The target is the bacterial Fe-S cluster assembly protein HesB.

Target sequence: MLTLTENACTIVKQMTDVSTVPDTAGLRISAAEAGFTVVASEEPAAGDRVVEQDGATVFLDPTAAEQLDAMVLDAGVDDTGAVQFGLMAQA

Starting binder sequence: KNIAVFMPAPPPDGAEEEEEGEHMLFFNHNVPEDESDDAILERLLKKAEKKYREYRPNASKKEIKEFMNKARRLFEKAIREAR

Backbone model:
């Protein structure tokens, strides 16, 4: 199943712990024909797989859960201060 | 509003064993709430083309056009989901 690096957990928590979002909030990844969409969501959608790791919460639609099962989510901040996510295969 | 997507991409020129598995490009954009969906889409497409040309500087015009068609569809979906 999808796992997160330590850096990704930190970034996901920062993105979902802003303003008045509820404690059920997470980063939602949805599968599409040409890739994946990533949005902050206040709650999982019906049928989502919920991944909780080190305080970070990620919601995966059923297709994304299957396609990302062997992947690792990494994250960082680039030179402009923007968040960047990456997907890598599990070793 | 924040719009973000992952898109599958070919390996970069000179890529080797250090990046195992599929290569994915990540695009994000933070837009003002009053910006129209069309304006958001155009800004995202401009950023995506620039990033892709930097990622694969030897990409042909045809390759870039095909990438941009896929990017348009994915960004349209992300914009709808962010509404």
């Amino acid at each position: 199943m999808l796992t997160l690096t330590e850096n990704a957990c930190t970034i996901v928590k920062q993105m979902t712990d802003v303003s008045t979002v509820p404690d059920t909030a997470g980063l939602r990844i949805s599968a599409a024909e040409a890739g994946f969409t990533v949005v902050a969501s206040e709650e999982p959608a019906a049928g989502d797989r919920v991944v909780e790791q080190d305080g970070a919460t990620v919601f995966l639609d059923p297709t994304a859960a299957e396609q990302l099962d062997a992947m690792v989510l990494d994250a960082g901040v680039d030179d402009t201060g923007a968040v960047q996510f990456g997907l890598m295969a599990q070793a | 509003k924040n719009i973000a997507v992952f898109m599958p991409a070919p390996p970069p020129d000179g890529a080797e064993e250090e990046e195992e598995g599929e290569h994915m490009l990540f695009f994000n954009h933070n837009v003002p709430e009053d910006e129209s969906d069309d304006a958001i889409l155009e800004r995202l497409l401009k950023k995506a083309e620039k990033k892709y040309r930097e990622y694969r500087p030897n990409a042909s015009k045809k390759e870039i056009k095909e990438f941009m068609n896929k990017a348009r569809r994915l960004f349209e979906k992300a914009i709808r989901e962010a509404r």

All structures and binding outcomes here are computed predictions, not measurements.

## Variant 1: L74M

Q: If L74M is made, does binding to the target suffer?

A: Yes, predicted binding suffers badly. In the starting design, Leu74 on the binder's second helix rests against target Gly35, Phe36 and Thr37. With methionine, no reliable bound arrangement emerges. Compact, branched leucine may fit this surface better than a longer, more flexible chain. The starting design remains the reference for comparison.

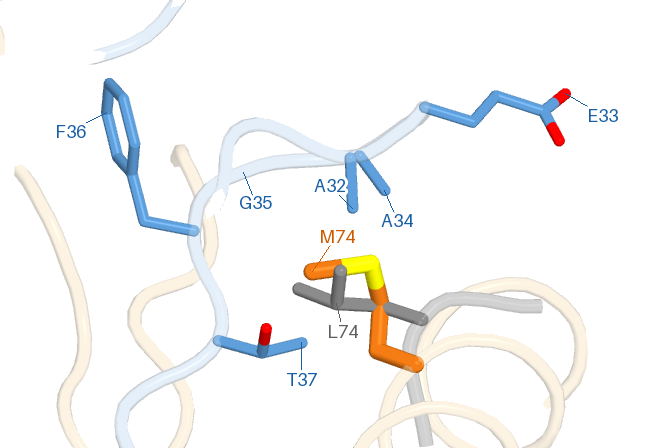
L74M is shown by target Ala32 through Thr37, with the old side chain gray, the new one orange and the target's residues blue. These views use one predicted model apiece and draw its polar contacts as dashes; the text counts only contacts that most of the models share.

## Variant 2: V5M, F6I and E81T

Q: Is binding better after V5M, F6I and E81T, or not?

A: It is predicted to be far worse, and the binder cannot be placed with confidence. In the reference, Phe6 on the binder's first strand makes a backbone hydrogen bond with target Phe36 and nestles among Phe36, Val38, Leu73, Phe85, Gly86 and Leu87. Binder Val5 touches target Thr37, to which Glu81 on the second helix hydrogen-bonds. Losing the aromatic ring from that hydrophobic patch is a plausible cause, but the changes cannot be judged separately. None is kept.

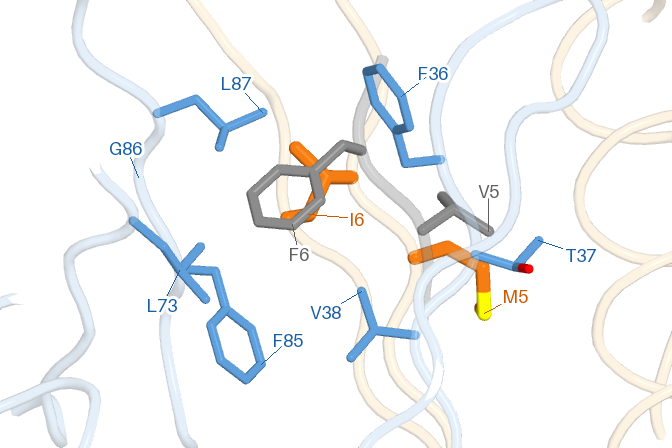
F6I and V5M are shown with target Phe36, Thr37, Val38, Leu73 and Phe85 through Leu87.

## Variant 3: P8K

Q: Would the P8K variant bind the target more weakly than the reference, or more strongly?

A: More strongly, the prediction says. Pro8, on the binder's first strand, only grazes target Ala34 and Gly35. Lys8 settles against both and forms a backbone hydrogen bond with Ala34. Proline lacks an amide hydrogen and restricts the backbone, so the gain may come from better strand pairing more than from lysine's charge. P8K joins the reference.

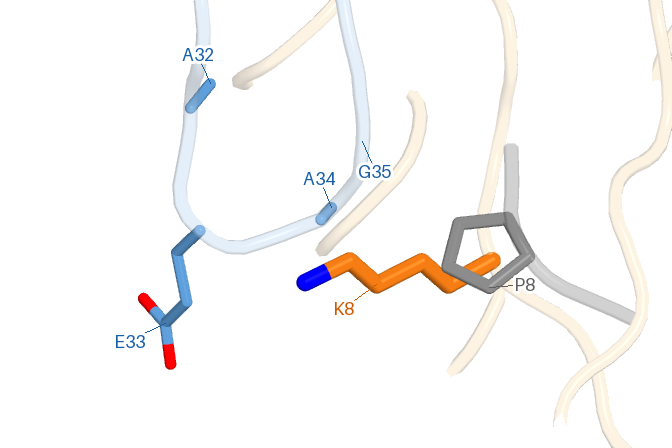
P8K is shown beside target Ala32, Glu33, Ala34 and Gly35.

## Variant 4: A4L and M24Y

Q: Is the variant with A4L and M24Y worse at binding the target than the reference?

A: No, it is predicted to be better. On the binder's first strand, Leu4 keeps alanine's backbone hydrogen bond and packing with target Val38. On the second strand, Tyr24 reaches target Leu87 as well as Phe36, which Met24 already touches. Binder Val5 and Leu74 lose contact with target Thr37, and binder Glu81 loses a hydrogen bond to target Ser30. Fuller coverage of hydrophobic surface may outweigh these losses, though this comparison credits neither change alone. Both are carried forward.

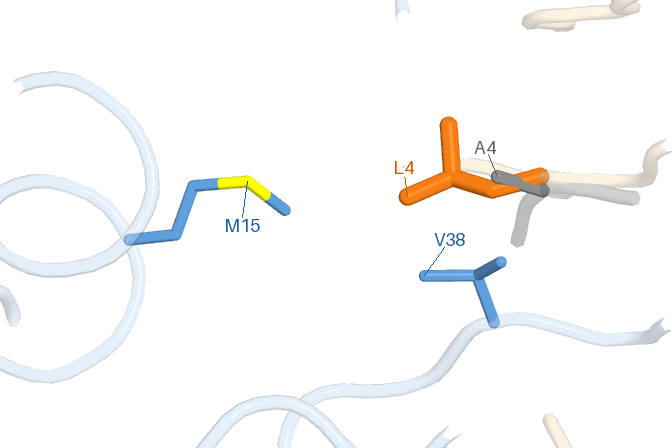
A4L is shown with target Met15 and Val38.

## Variant 5: M7Q

Q: How would M7Q change the interaction with the target?

A: It likely wouldn't, as computed binding is about the same. Met7 on the binder's first strand lies against target Ala34, whereas the more polar glutamine only brushes Ala34 and Gly35. Binder Leu74 also slips off Ala34. These small contacts appear to matter little, and the reference keeps Met7.

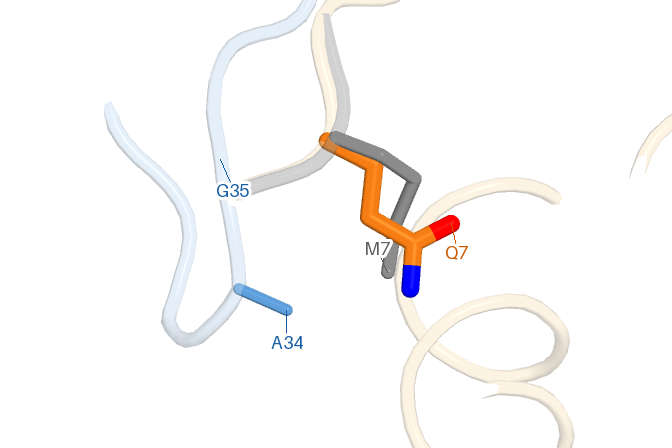
M7Q is shown next to target Ala34 and Gly35.

## Variant 6: K1S

Q: Does binding survive K1S intact?

A: Yes, and it is predicted to improve. Neither lysine nor serine at the start of the binder's first strand makes lasting contact with the target, so the contacts do not explain the gain. K1S enters the reference.

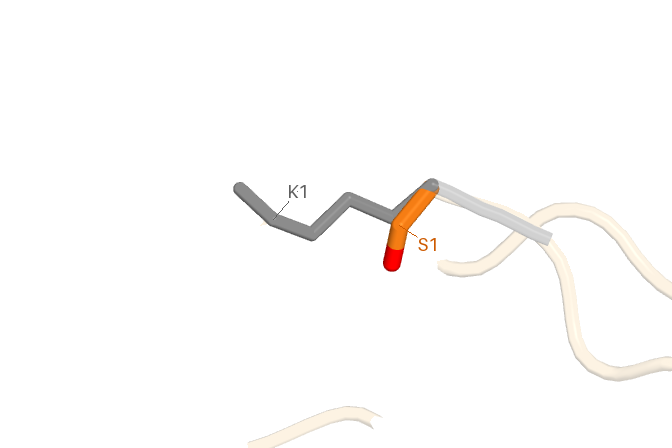
K1S is shown with no target residue close enough to draw.

## Variant 7: L4A

Q: If L4A is made, does binding to the target suffer?

A: Yes, modelled binding suffers. Binder Ala4 retains the backbone hydrogen bond with target Val38 but loses leucine's packing against it, while binder Val5 regains contact with target Thr37. This reversal isolates position 4 and suggests that a larger hydrophobic side chain adds something beyond strand pairing. Leu4 stays.

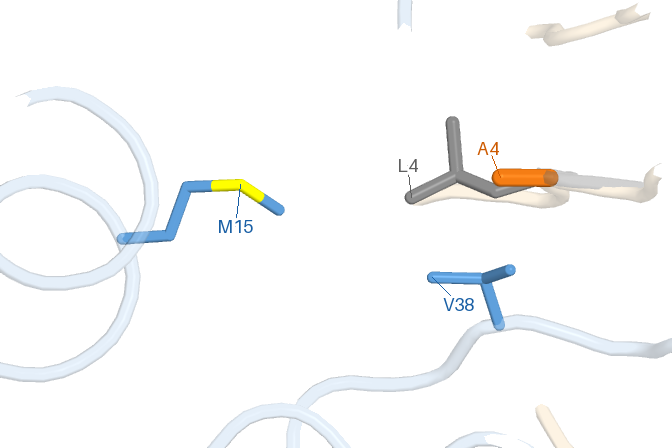
L4A is shown near target Met15 and Val38.

## Variant 8: E20G

Q: Is binding better after E20G, or not?

A: Not better; the prediction is essentially unchanged. Position 20 lies in a binder loop, and neither residue engages the target steadily, which may be why removing the charge and loosening the backbone has so little effect. The reference keeps Glu20.

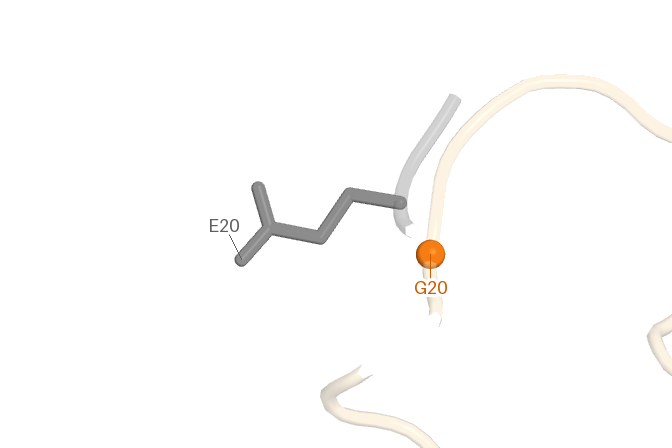
E20G is shown without target residues, as none lies nearby.

## Variant 9: L4F

Q: Would the L4F variant bind the target more weakly than the reference, or more strongly?

A: Probably neither; the two are modelled as roughly equal. Binder Phe4 preserves the backbone bond and packing with target Val38 and extends to Met15, Val83 and Phe85. Meanwhile, binder Glu81 stops packing against target Thr37. The site accepts an aromatic ring, but leucine may already supply most of the useful hydrophobic burial. Leu4 is retained.

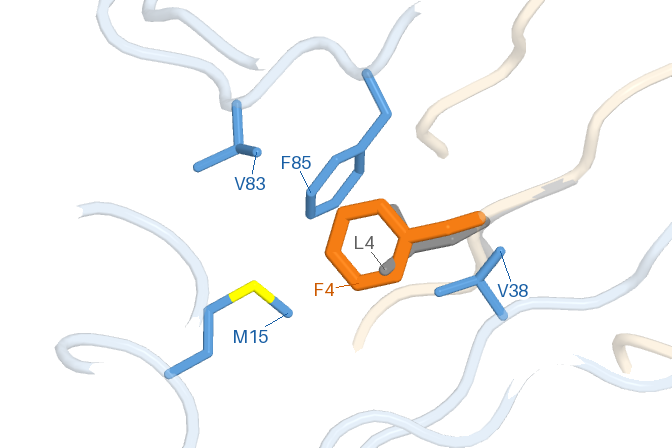
L4F is shown among target Met15, Val38, Val83 and Phe85.

## Variant 10: L4F, K70H and E81F

Q: Is the variant with L4F, K70H and E81F worse at binding the target than the reference?

A: Yes, it is predicted to be worse. Binder Phe4 keeps its backbone bond and touches target Met15 and Val38. On the binder's second helix, His70 leans on target Ala34, which Lys70 hardly reaches, but Phe81 gives up glutamate's hydrogen bond and packing with target Thr37. Binder Leu74 also parts from target Ala34, and binder Lys77 from target Ala32 and Thr37.

Since L4F alone is neutral, suspicion falls on the helix changes, perhaps especially E81F, whose ring cannot replace a hydrogen bond to threonine. Neither is isolated, and the reference stands.

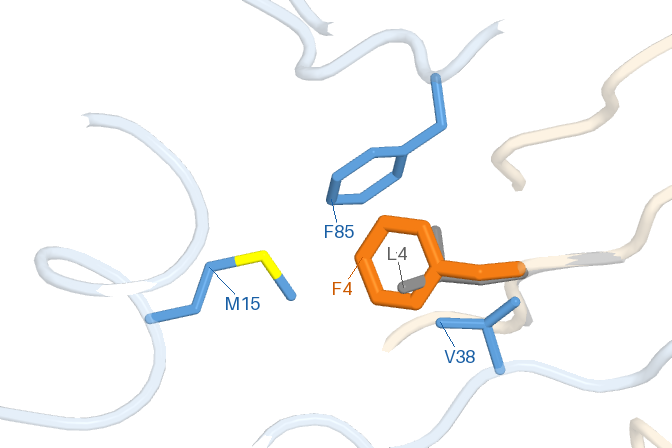
L4F is shown with target Met15, Val38 and Phe85.

## Variant 11: Y24F

Q: How would Y24F change the interaction with the target?

A: It is expected to make little difference. Binder Tyr24 contacts target Phe36, Met71 and Leu87. Phenylalanine, which lacks the hydroxyl, loses Met71 but holds the others, suggesting that the ring does the useful work. Tyr24 stays.

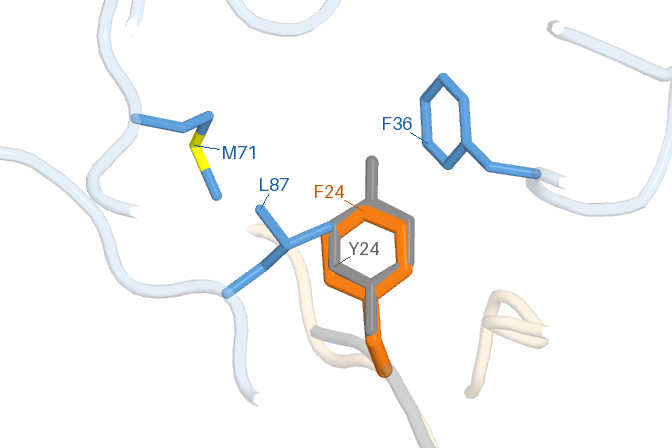
Y24F is shown against target Phe36, Met71 and Leu87.

## Variant 12: N30D

Q: Does binding survive N30D intact?

A: Yes, predicted binding is about the same. Position 30 on the binder's second strand has no persistent target contact as either asparagine or aspartate, so the new charge has no evident partner. Binder Lys70 gains contact with target Ala34 without a clear benefit. The change is not kept.

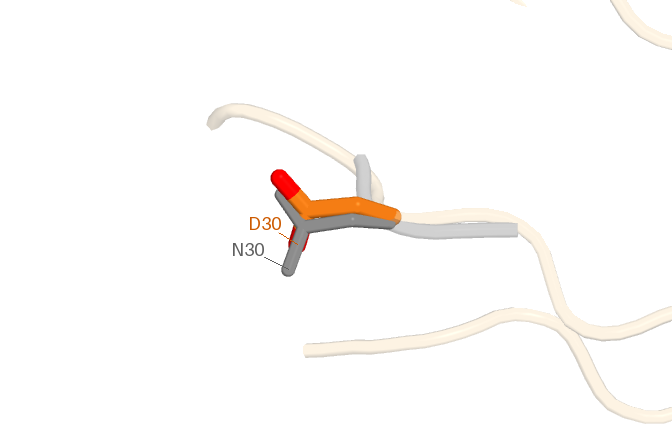
N30D is shown with no target residue within drawing range.

## Variant 13: L4K

Q: If L4K is made, does binding to the target suffer?

A: Yes, it is predicted to suffer severely, and no dependable complex is found. Binder Leu4 lies against target Val38, near Met15, Val83 and Phe85. Lysine would bring a charge into these nonpolar surroundings, probably at a high cost in lost hydration. That reading fits the series: leucine and phenylalanine do equally well, small alanine worse and charged lysine far worse. Leu4 remains.

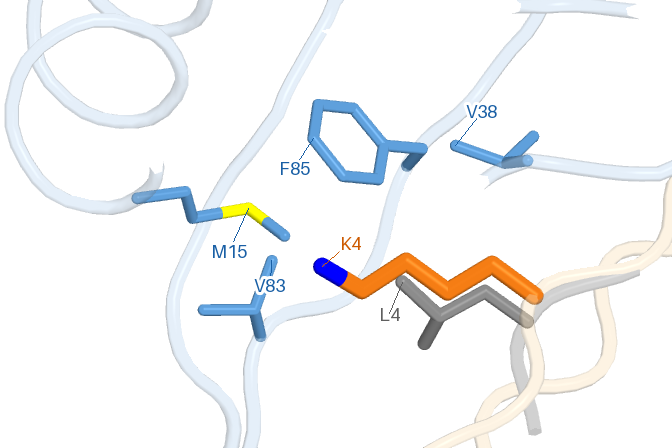
L4K is overlaid on the earlier design's pose, by target Met15, Val38, Val83 and Phe85.

## Variant 14: V5R

Q: Is binding better after V5R, or not?

A: It is far worse in the prediction, with no convincing placement of the binder. Binder Val5 only skims target Phe36, so its direct contacts do not explain the drop. It does sit between Leu4 and Phe6, which both pair with the target's backbone, and replacing a strand-favoring valine with a long, charged arginine may disturb that segment. Val5 is retained.

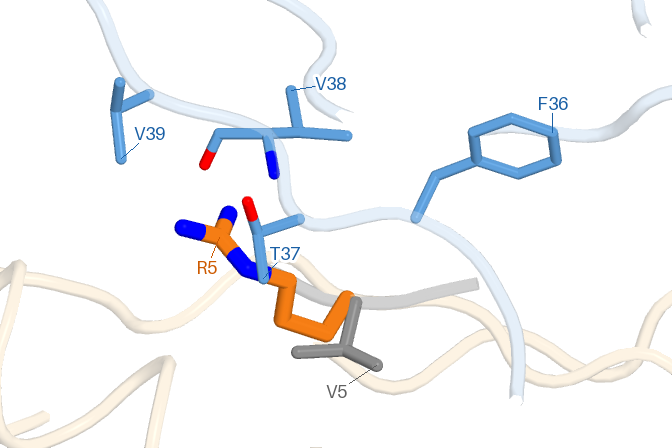
V5R is overlaid on the earlier design's pose, alongside target Phe36 through Val39.

## Variant 15: K8S

Q: Would the K8S variant bind the target more weakly than the reference, or more strongly?

A: Probably neither; computed binding is roughly equal. Binder Ser8 keeps the backbone pairing with target Ala34 and trades lysine's packing against Ala34 and Gly35 for a further hydrogen bond to the Ala34 backbone. Binder Val5 gains contact with target Thr37, and binder Lys70 replaces Leu74 against target Ala34. This supports the idea that position 8 contributes mainly through its backbone. Lys8 stays.

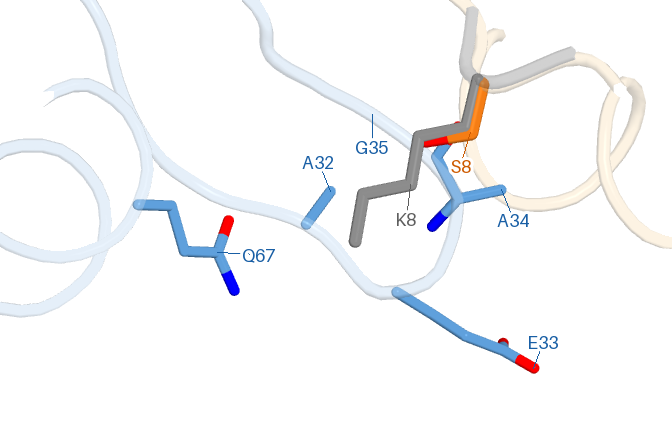
K8S is shown with target Ala32 through Gly35 and Gln67.

## Variant 16: M7Q, F26W and N30E

Q: Is the variant with M7Q, F26W and N30E worse at binding the target than the reference?

A: No, its predicted binding is better. On the binder's second strand, Trp26 covers target Gln84 and Phe85 as phenylalanine does, and adds a hydrogen bond to the Phe85 backbone, which its indole NH makes possible. Binder Gln7 has only a glancing contact where Met7 meets target Ala34, and position 30 still has no steady partner.

Elsewhere, binder Leu4, Lys70 and Ala78 gain contact with target Phe85, Ala34 and Thr37, respectively. Binder Lys8 leaves target Gly35, binder Asn28 loses its hydrogen bond to the target Val83 backbone, and binder Arg73 loses a salt bridge with target Glu33. With M7Q neutral alone, F26W is a plausible contributor, but no variant isolates it. All three changes are carried forward.

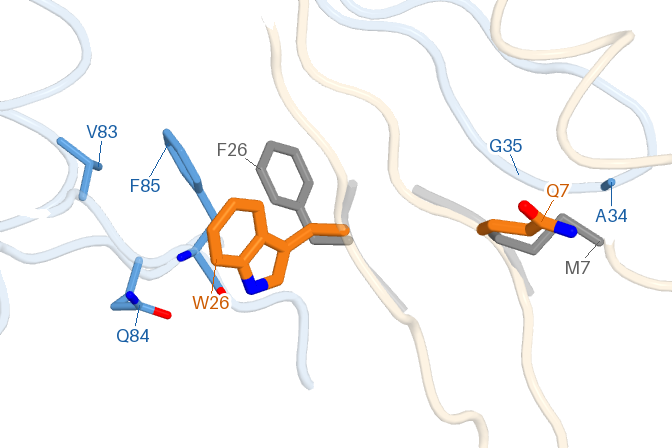
F26W and M7Q are shown with target Ala34, Gly35 and Val83 through Phe85.

## Variant 17: F6M, K8P and W26F

Q: How would F6M, K8P and W26F change the interaction with the target?

A: They are predicted to weaken it greatly, leaving no trustworthy bound structure. In the binder, Met6 removes the ring that sits by target Phe36 and Phe85, Pro8 cannot donate a backbone hydrogen bond to target Ala34, and Phe26 lacks the NH that bonds to target Phe85. Any of these could contribute, and none is kept.

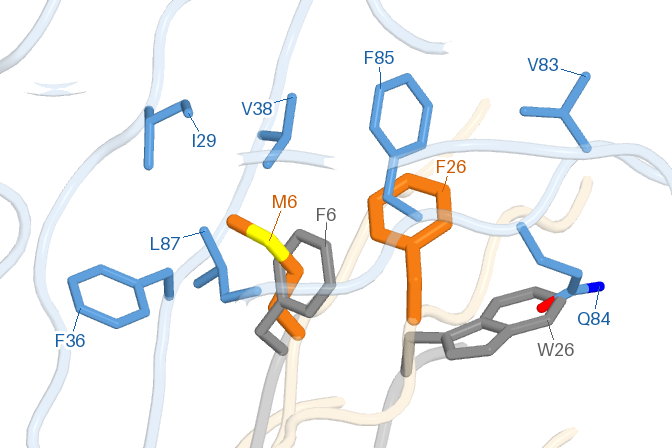
F6M and W26F are shown amid target residues including Phe36, Val38, Gln84, Phe85 and Leu87.

## What the predictions favor

The best design is variant 16, which carries K1S, A4L, M7Q, P8K, M24Y, F26W and N30E. Its interface is modelled with confidence, and it is predicted to bind far better than the start.

Final binder sequence: SNILVFQKAPPPDGAEEEEEGEHYLWFNHEVPEDESDDAILERLLKKAEKKYREYRPNASKKEIKEFMNKARRLFEKAIREAR

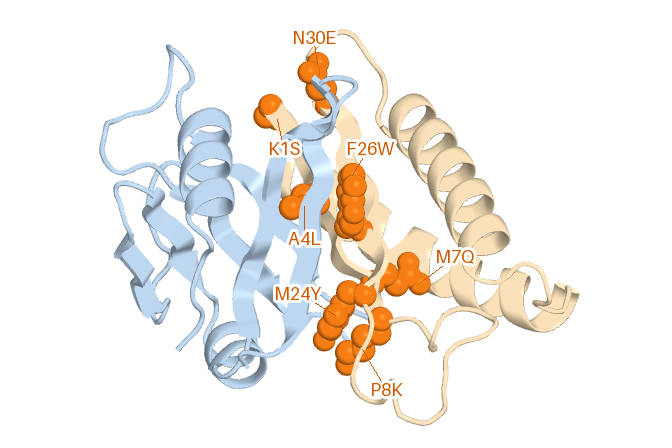
The final complex is shown with the target pale blue, the binder pale orange and the side chains that differ from the start as orange spheres.

The predictions favor a binder strand whose positions 4, 6 and 8 pair with the backbone of target Val38, Phe36 and Ala34. Position 4 does best with a sizeable hydrophobic residue, leucine or phenylalanine. Phe6 fills the central hydrophobic patch and seems worth preserving, although it is only replaced alongside other changes. Position 8 accepts lysine or serine, both of which offer a backbone NH.

On the binder's second strand, the favored designs place an aromatic ring at 24 against target Phe36 and Leu87, and the best has tryptophan at 26 bonding to target Phe85. The binder's second helix covers the target around Ala34 and Thr37, with leucine at 74 and a hydrogen-bonding glutamate at 81.

The predictions argue against alanine or lysine at binder position 4, arginine at 5, proline at 8 and methionine at 74, and, less certainly, against giving up Phe6 or Glu81.